# Side-chain replacements in a minibinder against WhiB

The target is the transcriptional regulator WhiB from Pseudonocardiaceae.

Target sequence: MPAPESLHYGRLDAAGRFAEADPHQLHRQVESTVERGCRDAAPEEFFPADGTRFSREALLEERDRIDTLCRSCPVREECLAAALLRGEIYGGWGGLTQPDYQVVQRLWRQRKSDRAA

Starting binder sequence: STEELRRRLREYERALRELERGGRVPPEAAHYLPPQFAEQLRRVNQNNDQEARQRLIRAVRVAIRAIRRELRRRRR

The predicted pose of the binder on its target:
Amino acid sequence: MPAPESLHYGRLDAAGRFAEADPHQLHRQVESTVERGCRDAAPEEFFPADGTRFSREALLEERDRIDTLCRSCPVREECLAAALLRGEIYGGWGGLTQPDYQVVQRLWRQRKSDRAA
Amino acid sequence: STEELRRRLREYERALRELERGGRVPPEAAHYLPPQFAEQLRRVNQNNDQEARQRLIRAVRVAIRAIRRELRRRRR
């Protein structure tokens, strides 16, 4: 598992705003937002083949591609938070590539476990 | 939870069966799908869009494989 970067901590912190939100309601808010940049994108752009490995160069290209789709999305932070709250285990969410989402999800689960202790 | 993940898998499998047989994805299954799929799903269900259908089939298959792998990991 790659080490977290400042990108991951920043996105984790932003998603924390929604830690107490109703996941179902947040998911519906995202679904109903017409202005999402992913609306016209092919669904597989967020779900690379299972087992795909990203070289550093491929990861940077993937980040740029996802950023083009998501940087102006009005529910970008809500999208990530809803995915984390629902326990999504794969794919790219809220402006994160699939591998970056995996890092943030791991950090999210760790914070949740730490608070429960 | 593992039970929630199994429920999600069942709904993804239901969606895939409808997509593969040329049908419409029912609302119950559609609710479980990622919001990134929503416009392509609309095109399938409203317009029988074959390109959108094939894109969704590929993406749903990837998601199903990921969920199955995670469920196997949790059982061992």

All structures and outcomes described here come from computational prediction, and binding has not been measured.

## 1. E39L

Binder Glu39, in helix 3, rests against target Arg39 and near the like charge of target Asp40. The E39L mutant scores below the starting design, which remains the template for further replacements. Leucine keeps the arginine contact, but binder Val62 loses target Phe47 and Ala49. A polar residue may suit this charged loop better, despite the nearby aspartate.

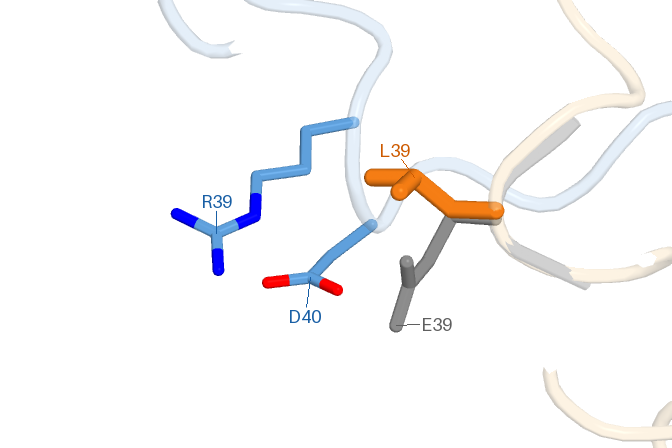
E39L, with the old side chain in gray, the new one in orange, and target Arg39 and Asp40 in blue. These views use one predicted model apiece and draw its polar contacts as dashes; the description keeps to bonds found in a majority of the models.

## 2. Q36E

Binder Gln36, in helix 3, sits against target Cys38, Phe46 and Trp93 and hydrogen-bonds to the backbone of Gly92. Q36E is predicted to be strongly deleterious. The mutant cannot be placed reliably on the target, so its contacts are unknown. Glutamate has nearly the same shape, but it lacks the amide hydrogen-bond donor and probably brings an unpaired charge into an aromatic pocket.

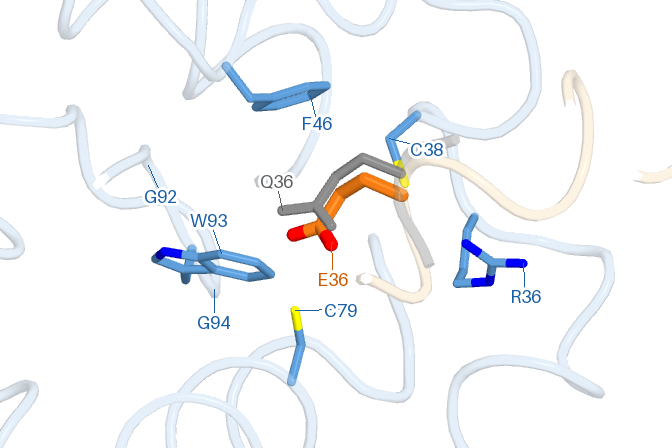
Q36E with target residues including Cys38, Phe46, Gly92 and Trp93.

## 3. P35V

At the start of helix 3, binder Pro35 touches target His27, Val30 and Glu31, and its backbone hydrogen-bonds to target Arg36. P35V is expected to enhance affinity, and this mutant becomes the template. Valine keeps the hydrogen bond and lies against target Val30, Glu31 and Arg36, while binder Ala63 loses target Phe47. The branched side chain may fit this surface better than the proline ring.

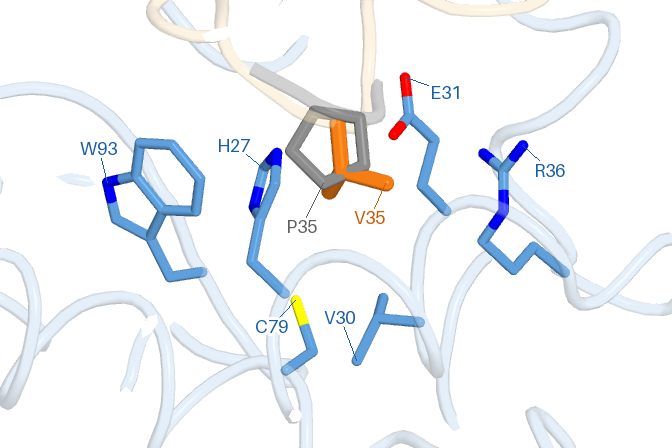
P35V beside target His27, Val30, Glu31 and Arg36.

## 4. A29L + L33F + V35P

Binder Ala29 has no stable target contact, Leu33 grazes target His27 and Arg86, and Val35 meets target Val30, Glu31 and Arg36. A29L + L33F + V35P scores far below the template. Leu29 finds no partner, Phe33 only brushes His27, and Pro35 retains just Val30 and the backbone bond to Arg36. Binder His31 also loses its hydrogen bond to target His24. Restoring proline probably contributes, though the three effects cannot be separated.

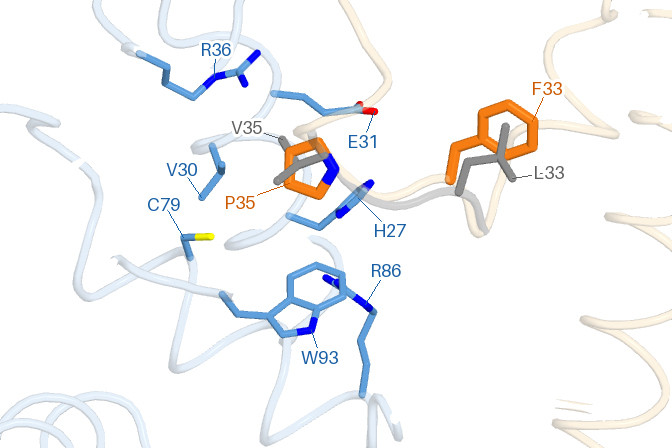
V35P and L33F near target His27, Val30, Glu31, Arg36 and Arg86.

## 5. R55A + V62I + I67A

Along binder helix 4, Arg55 contacts target Ala42 and Pro43, Val62 contacts target Phe47, and Ile67 contacts target Ile89. R55A + V62I + I67A is predicted to be beneficial, and all three replacements enter the template. Ala55 still meets Pro43, Ile62 reaches target Tyr90 as well as Phe47, and Ala67 only skims Ile89. The redistributed bulk may seat the helix better, but no single replacement can be credited.

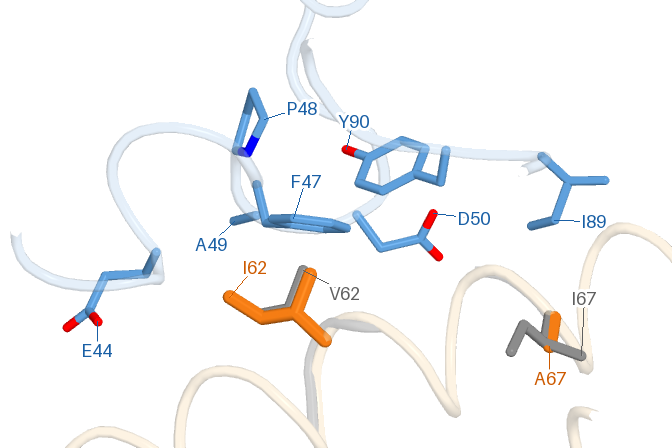
V62I and I67A with target Phe47, Ile89 and Tyr90.

## 6. R7E + R8M + A67L

In binder helix 1, Arg7 has no lasting contact, whereas Arg8 forms a salt bridge with target Glu88 and a hydrogen bond to the backbone of target Arg86, close to that residue's positive charge. Binder Ala67 skims target Ile89. R7E + R8M + A67L is expected to reduce affinity. Leu67 settles against Ile89, but Met8 makes only slight contact, and binder Ala38 loses target Glu31. The lost polar bonds may outweigh the added packing.

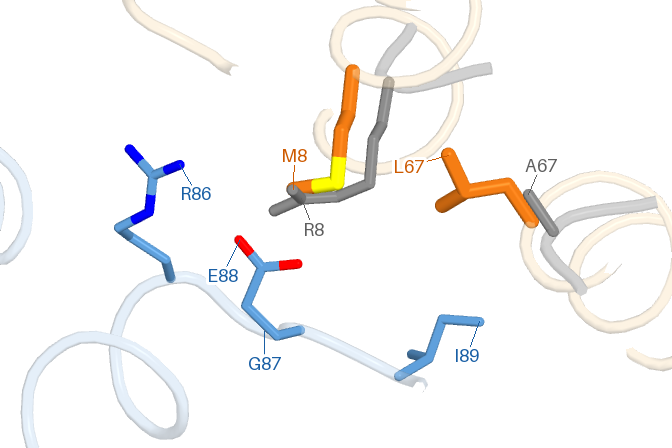
R8M and A67L beside target Arg86, Gly87, Glu88 and Ile89.

## 7. R8M

R8M alone replaces the binder arginine that bonds to target Glu88 and the Arg86 backbone. The mutant scores below the template. Methionine merely brushes target Arg86, Gly87 and Glu88, although the backbone of binder Tyr32 gains a hydrogen bond to Arg86. The likely cost is the loss of arginine's charge and hydrogen-bond donors, which could also explain mutant 6.

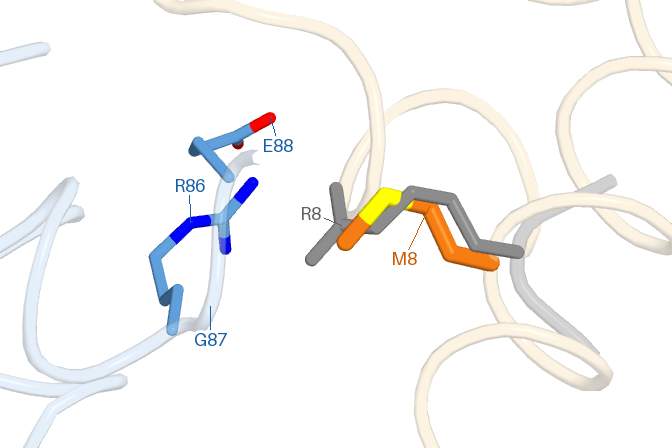
R8M facing target Arg86, Gly87 and Glu88.

## 8. R8W

R8W puts a large aromatic ring in place of binder Arg8, the partner of target Glu88 and Arg86. A large reduction in affinity is expected. Tryptophan hydrogen-bonds to Glu88 but cannot form a salt bridge. Binder Tyr32, Leu56 and Ala63 gain contacts with target Arg86, Pro43 and Phe47, respectively. The missing charge probably matters, but the contacts do not explain why tryptophan fares worse than methionine.

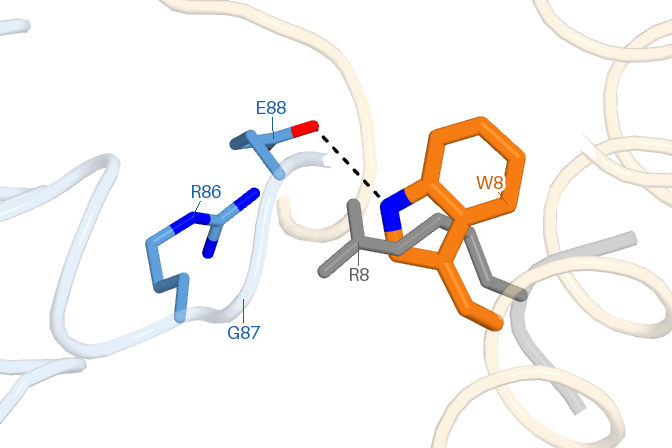
R8W next to target Arg86, Gly87 and Glu88.

## 9. L56V + I62F + A67P

Binder Leu56 and Ala67 lightly touch target Pro43 and Ile89, respectively, and binder Ile62 lies against target Phe47 and Tyr90. The prediction for L56V + I62F + A67P is deleterious. Val56 has no stable contact, Phe62 leaves both aromatic residues for target Glu44, and Pro67 meets Ile89. Phenylalanine may be too large for its site and proline may distort helix 4, offsetting new backbone hydrogen bonds from binder His31 and Tyr32.

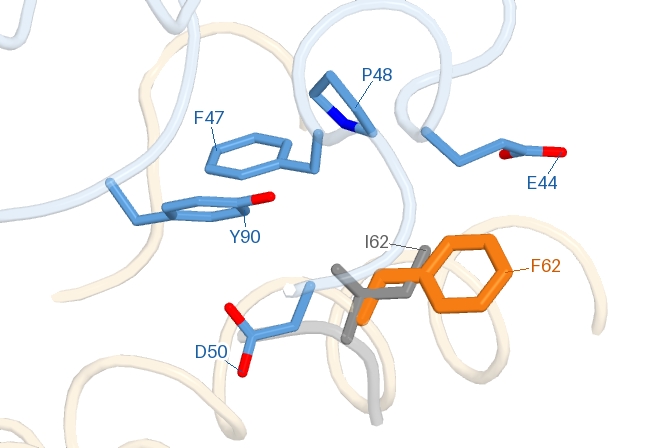
I62F among target Glu44, Phe47, Pro48, Asp50 and Tyr90.

## 10. R8M + F37L + Q40H + A63L

Binder Arg8 bonds to target Glu88 and Arg86, Phe37 covers target Pro43 and Phe47, Gln40 touches Pro43, and Ala63 has no persistent contact. R8M + F37L + Q40H + A63L scores above the template and takes its place.

Leu37 and His40 keep their predecessors' partners, while Leu63 and binder Gln36 now reach Phe47. Met8 makes only glancing contacts, and binder Val35 loses its backbone bond to target Arg36. Since R8M alone is predicted to be deleterious, the gain probably comes from among the other three replacements, perhaps through closer hydrophobic packing around Phe47.

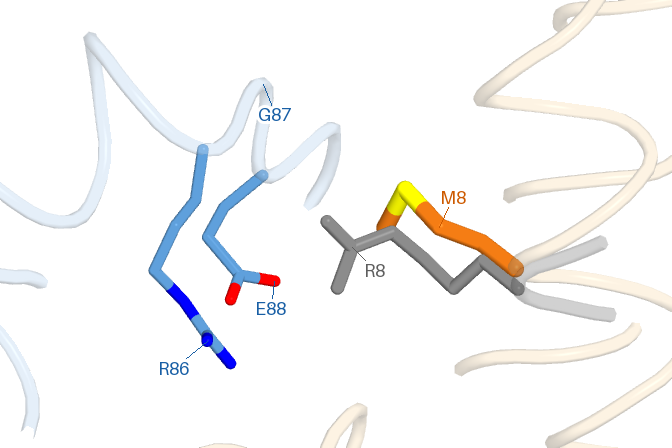
R8M with target Arg86, Gly87 and Glu88.

## 11. M8F + E39R + R58Q + R69Q

Binder Met8 grazes target Arg86 through Glu88, while binder Glu39, Arg58 and Arg69 form salt bridges with target Arg39, Glu44 and Asp50, respectively. M8F + E39R + R58Q + R69Q is expected to reduce affinity sharply. Phe8 rests on Arg86, and neither glutamine preserves its salt bridge. The binder's new Arg39 pairs with target Asp40, which binder Arg43 gives up, and binder Ile62 loses target Phe47. Breaking several charge pairs at once is the likeliest cause.

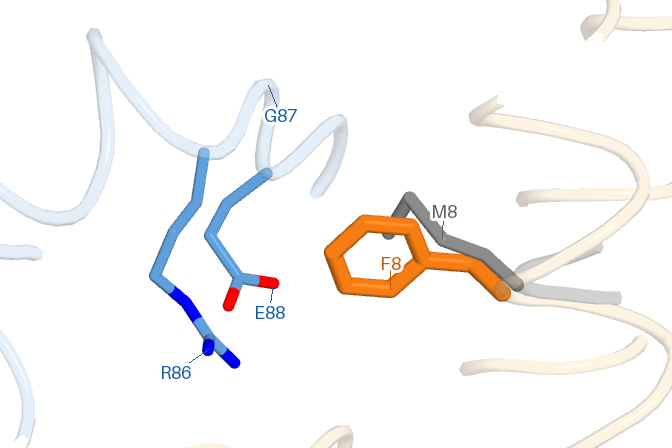
M8F near target Arg86, Gly87 and Glu88.

## 12. Y12H

Binder Tyr12, in helix 1, just reaches target Glu88. Y12H is predicted to be neutral and is not kept. Histidine makes no stable contact. Elsewhere, binder Val35 regains its bond to target Arg36 and binder Ala38 loses target Glu31. The tyrosine's marginal contact appears to contribute little.

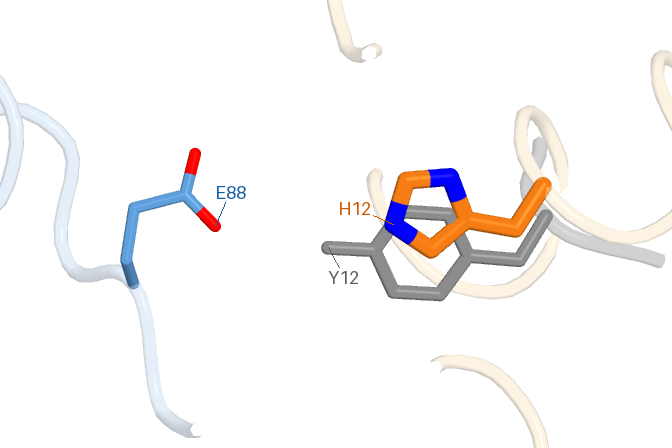
Y12H beside target Glu88.

## 13. R75A

Near the end of helix 4, binder Arg75 has no consistent partner on the target. R75A scores level with the template, which is retained. Alanine also makes no contact, suggesting that this positive charge lies too far from the interface to matter.

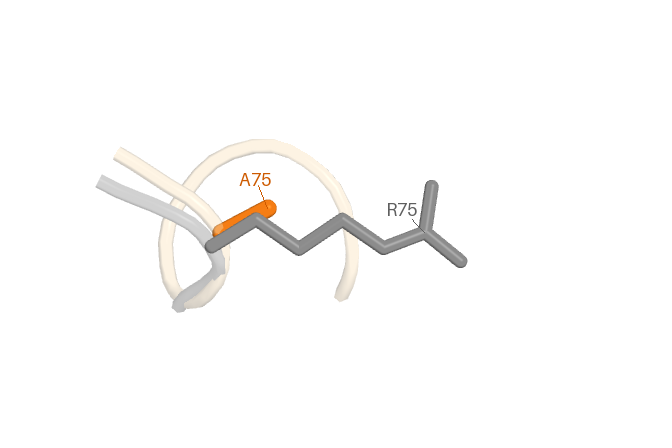
R75A, with no target residue near enough to draw.

## 14. L41A

Binder Leu41 lies in helix 3 but does not engage the target. L41A is expected to leave affinity about the same and is not carried forward. Alanine likewise stays clear of the target, and the modelled interface seems not to depend on bulk here.

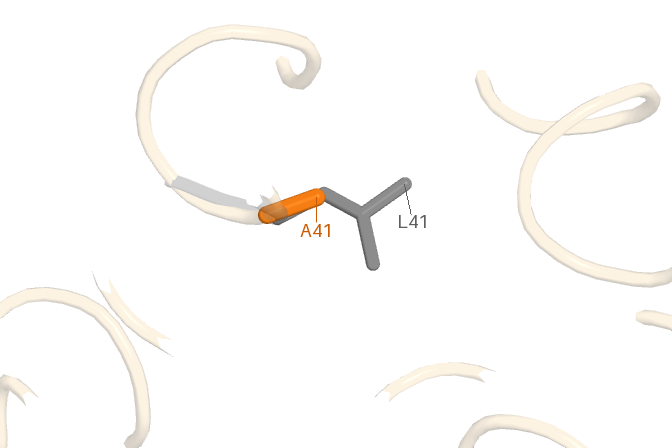
L41A, with no target residue in drawing range.

## 15. Q46E

Binder Gln46, farther along helix 3, makes no lasting target contact. The predicted effect of Q46E is neutral, so glutamine stays. Glutamate gains no partner. The contrast with Q36E suggests that the cost of turning an amide into an acid depends on its surroundings.

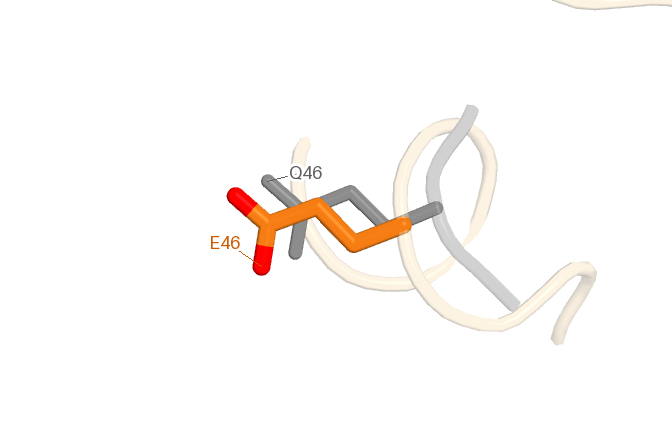
Q46E, with no target residue close enough to show.

## 16. I62V

Binder Ile62 now contacts target Phe47, Pro48, Ala49 and Tyr90. I62V, a return to the starting residue, scores about the same as the template, which keeps isoleucine. Valine retains only Tyr90, so the extra contacts seem dispensable in this background, possibly because binder Leu37 and Leu63 also cover Phe47.

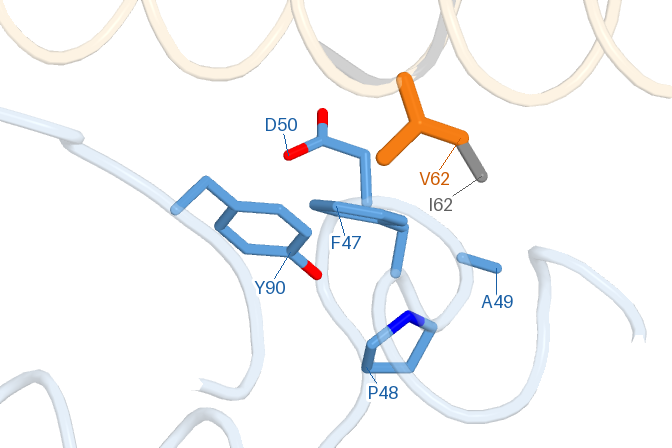
I62V among target Phe47, Pro48, Ala49, Asp50 and Tyr90.

## 17. H40I + A66Y + R74W

Binder His40 rests on target Pro43, Ala66 rests on target Tyr90, and Arg74 lies near the like charge of target Arg109. H40I + A66Y + R74W is predicted to be deleterious. Ile40 keeps Pro43, Tyr66 touches target Asp50 as well as Tyr90, and Trp74 has no stable contact. Binder Ile62 loses target Ala49, while Val35 regains its backbone bond. Tyrosine may crowd a closely fitting part of helix 4, though its effect is not isolated.

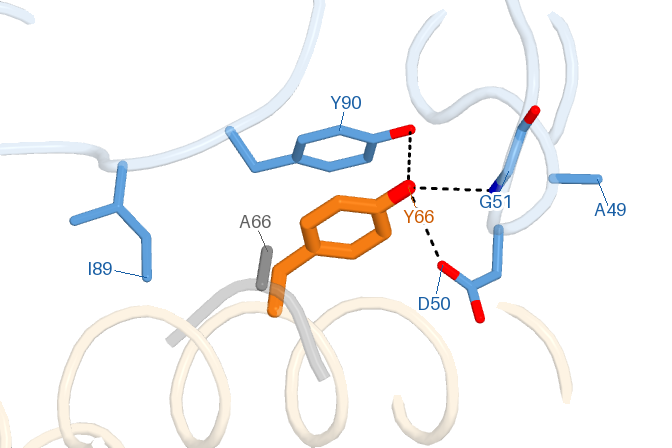
A66Y near target Ala49, Asp50, Gly51, Ile89 and Tyr90.

## 18. R43K

Binder Arg43, in helix 3, forms a salt bridge with target Asp40. No appreciable change in affinity is expected from R43K, and arginine stays. Lysine only grazes Asp40, so either a nearby positive charge is enough or this bridge contributes little.

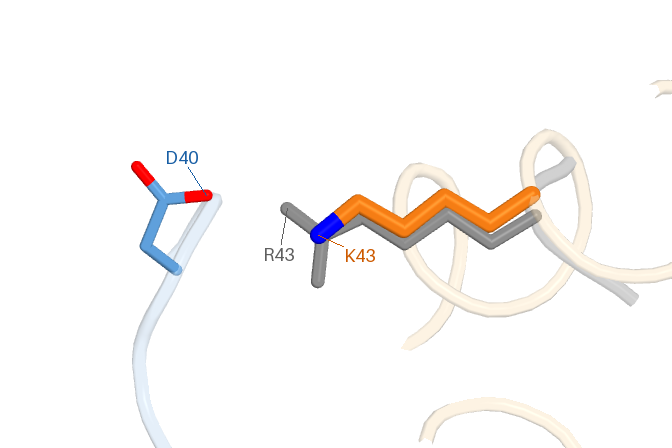
R43K beside target Asp40.

## The final design

The best design is mutant 10, which scores far above the start and has a confidently predicted interface. It carries R8M + P35V + F37L + Q40H + R55A + V62I + A63L + I67A.

Final binder sequence: STEELRRMLREYERALRELERGGRVPPEAAHYLPVQLAEHLRRVNQNNDQEARQALIRAVRILIRAARRELRRRRR

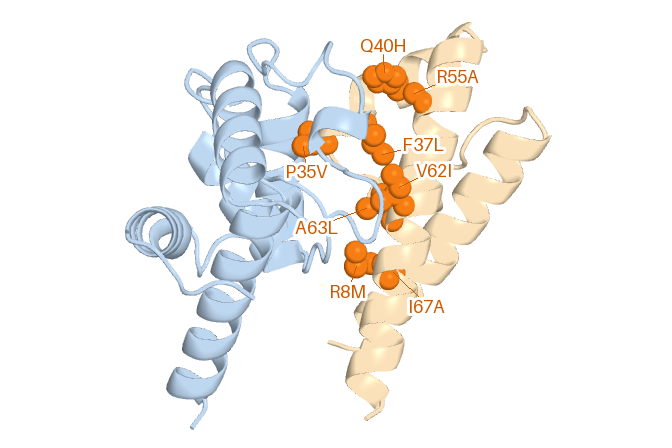
The final complex, with the target in pale blue, the binder in pale orange, and side chains that differ from the start as orange spheres.

## What WhiB wants from a binder

The predictions favor glutamine at binder position 36, where a neutral amide can sit against target Phe46 and Trp93 and bond to the Gly92 backbone. Next to it, valine is preferred to proline at 35. Around target Pro43, Phe47 and Tyr90, the best design uses mainly aliphatic side chains: leucine at 37 and 63, isoleucine at 62 (where valine does about as well), and alanine at 55, 59 and 66.

Complementary charges border this hydrophobic patch. Binder Glu39, Arg58 and Arg69 are favored as a group opposite target Arg39, Glu44 and Asp50, and position 43 accepts arginine or lysine. In single replacements at position 8, arginine scores above methionine and far above tryptophan, although restoring it in the final design is untested. Binder positions 12, 41, 46 and 75 tolerate the replacements tried.

The predictions argue against glutamate at 36, leucine at 39, and removing several salt bridges together. Aromatic residues at 62 or 66 and proline at 67 are also suspect, though they appear only in combined mutants.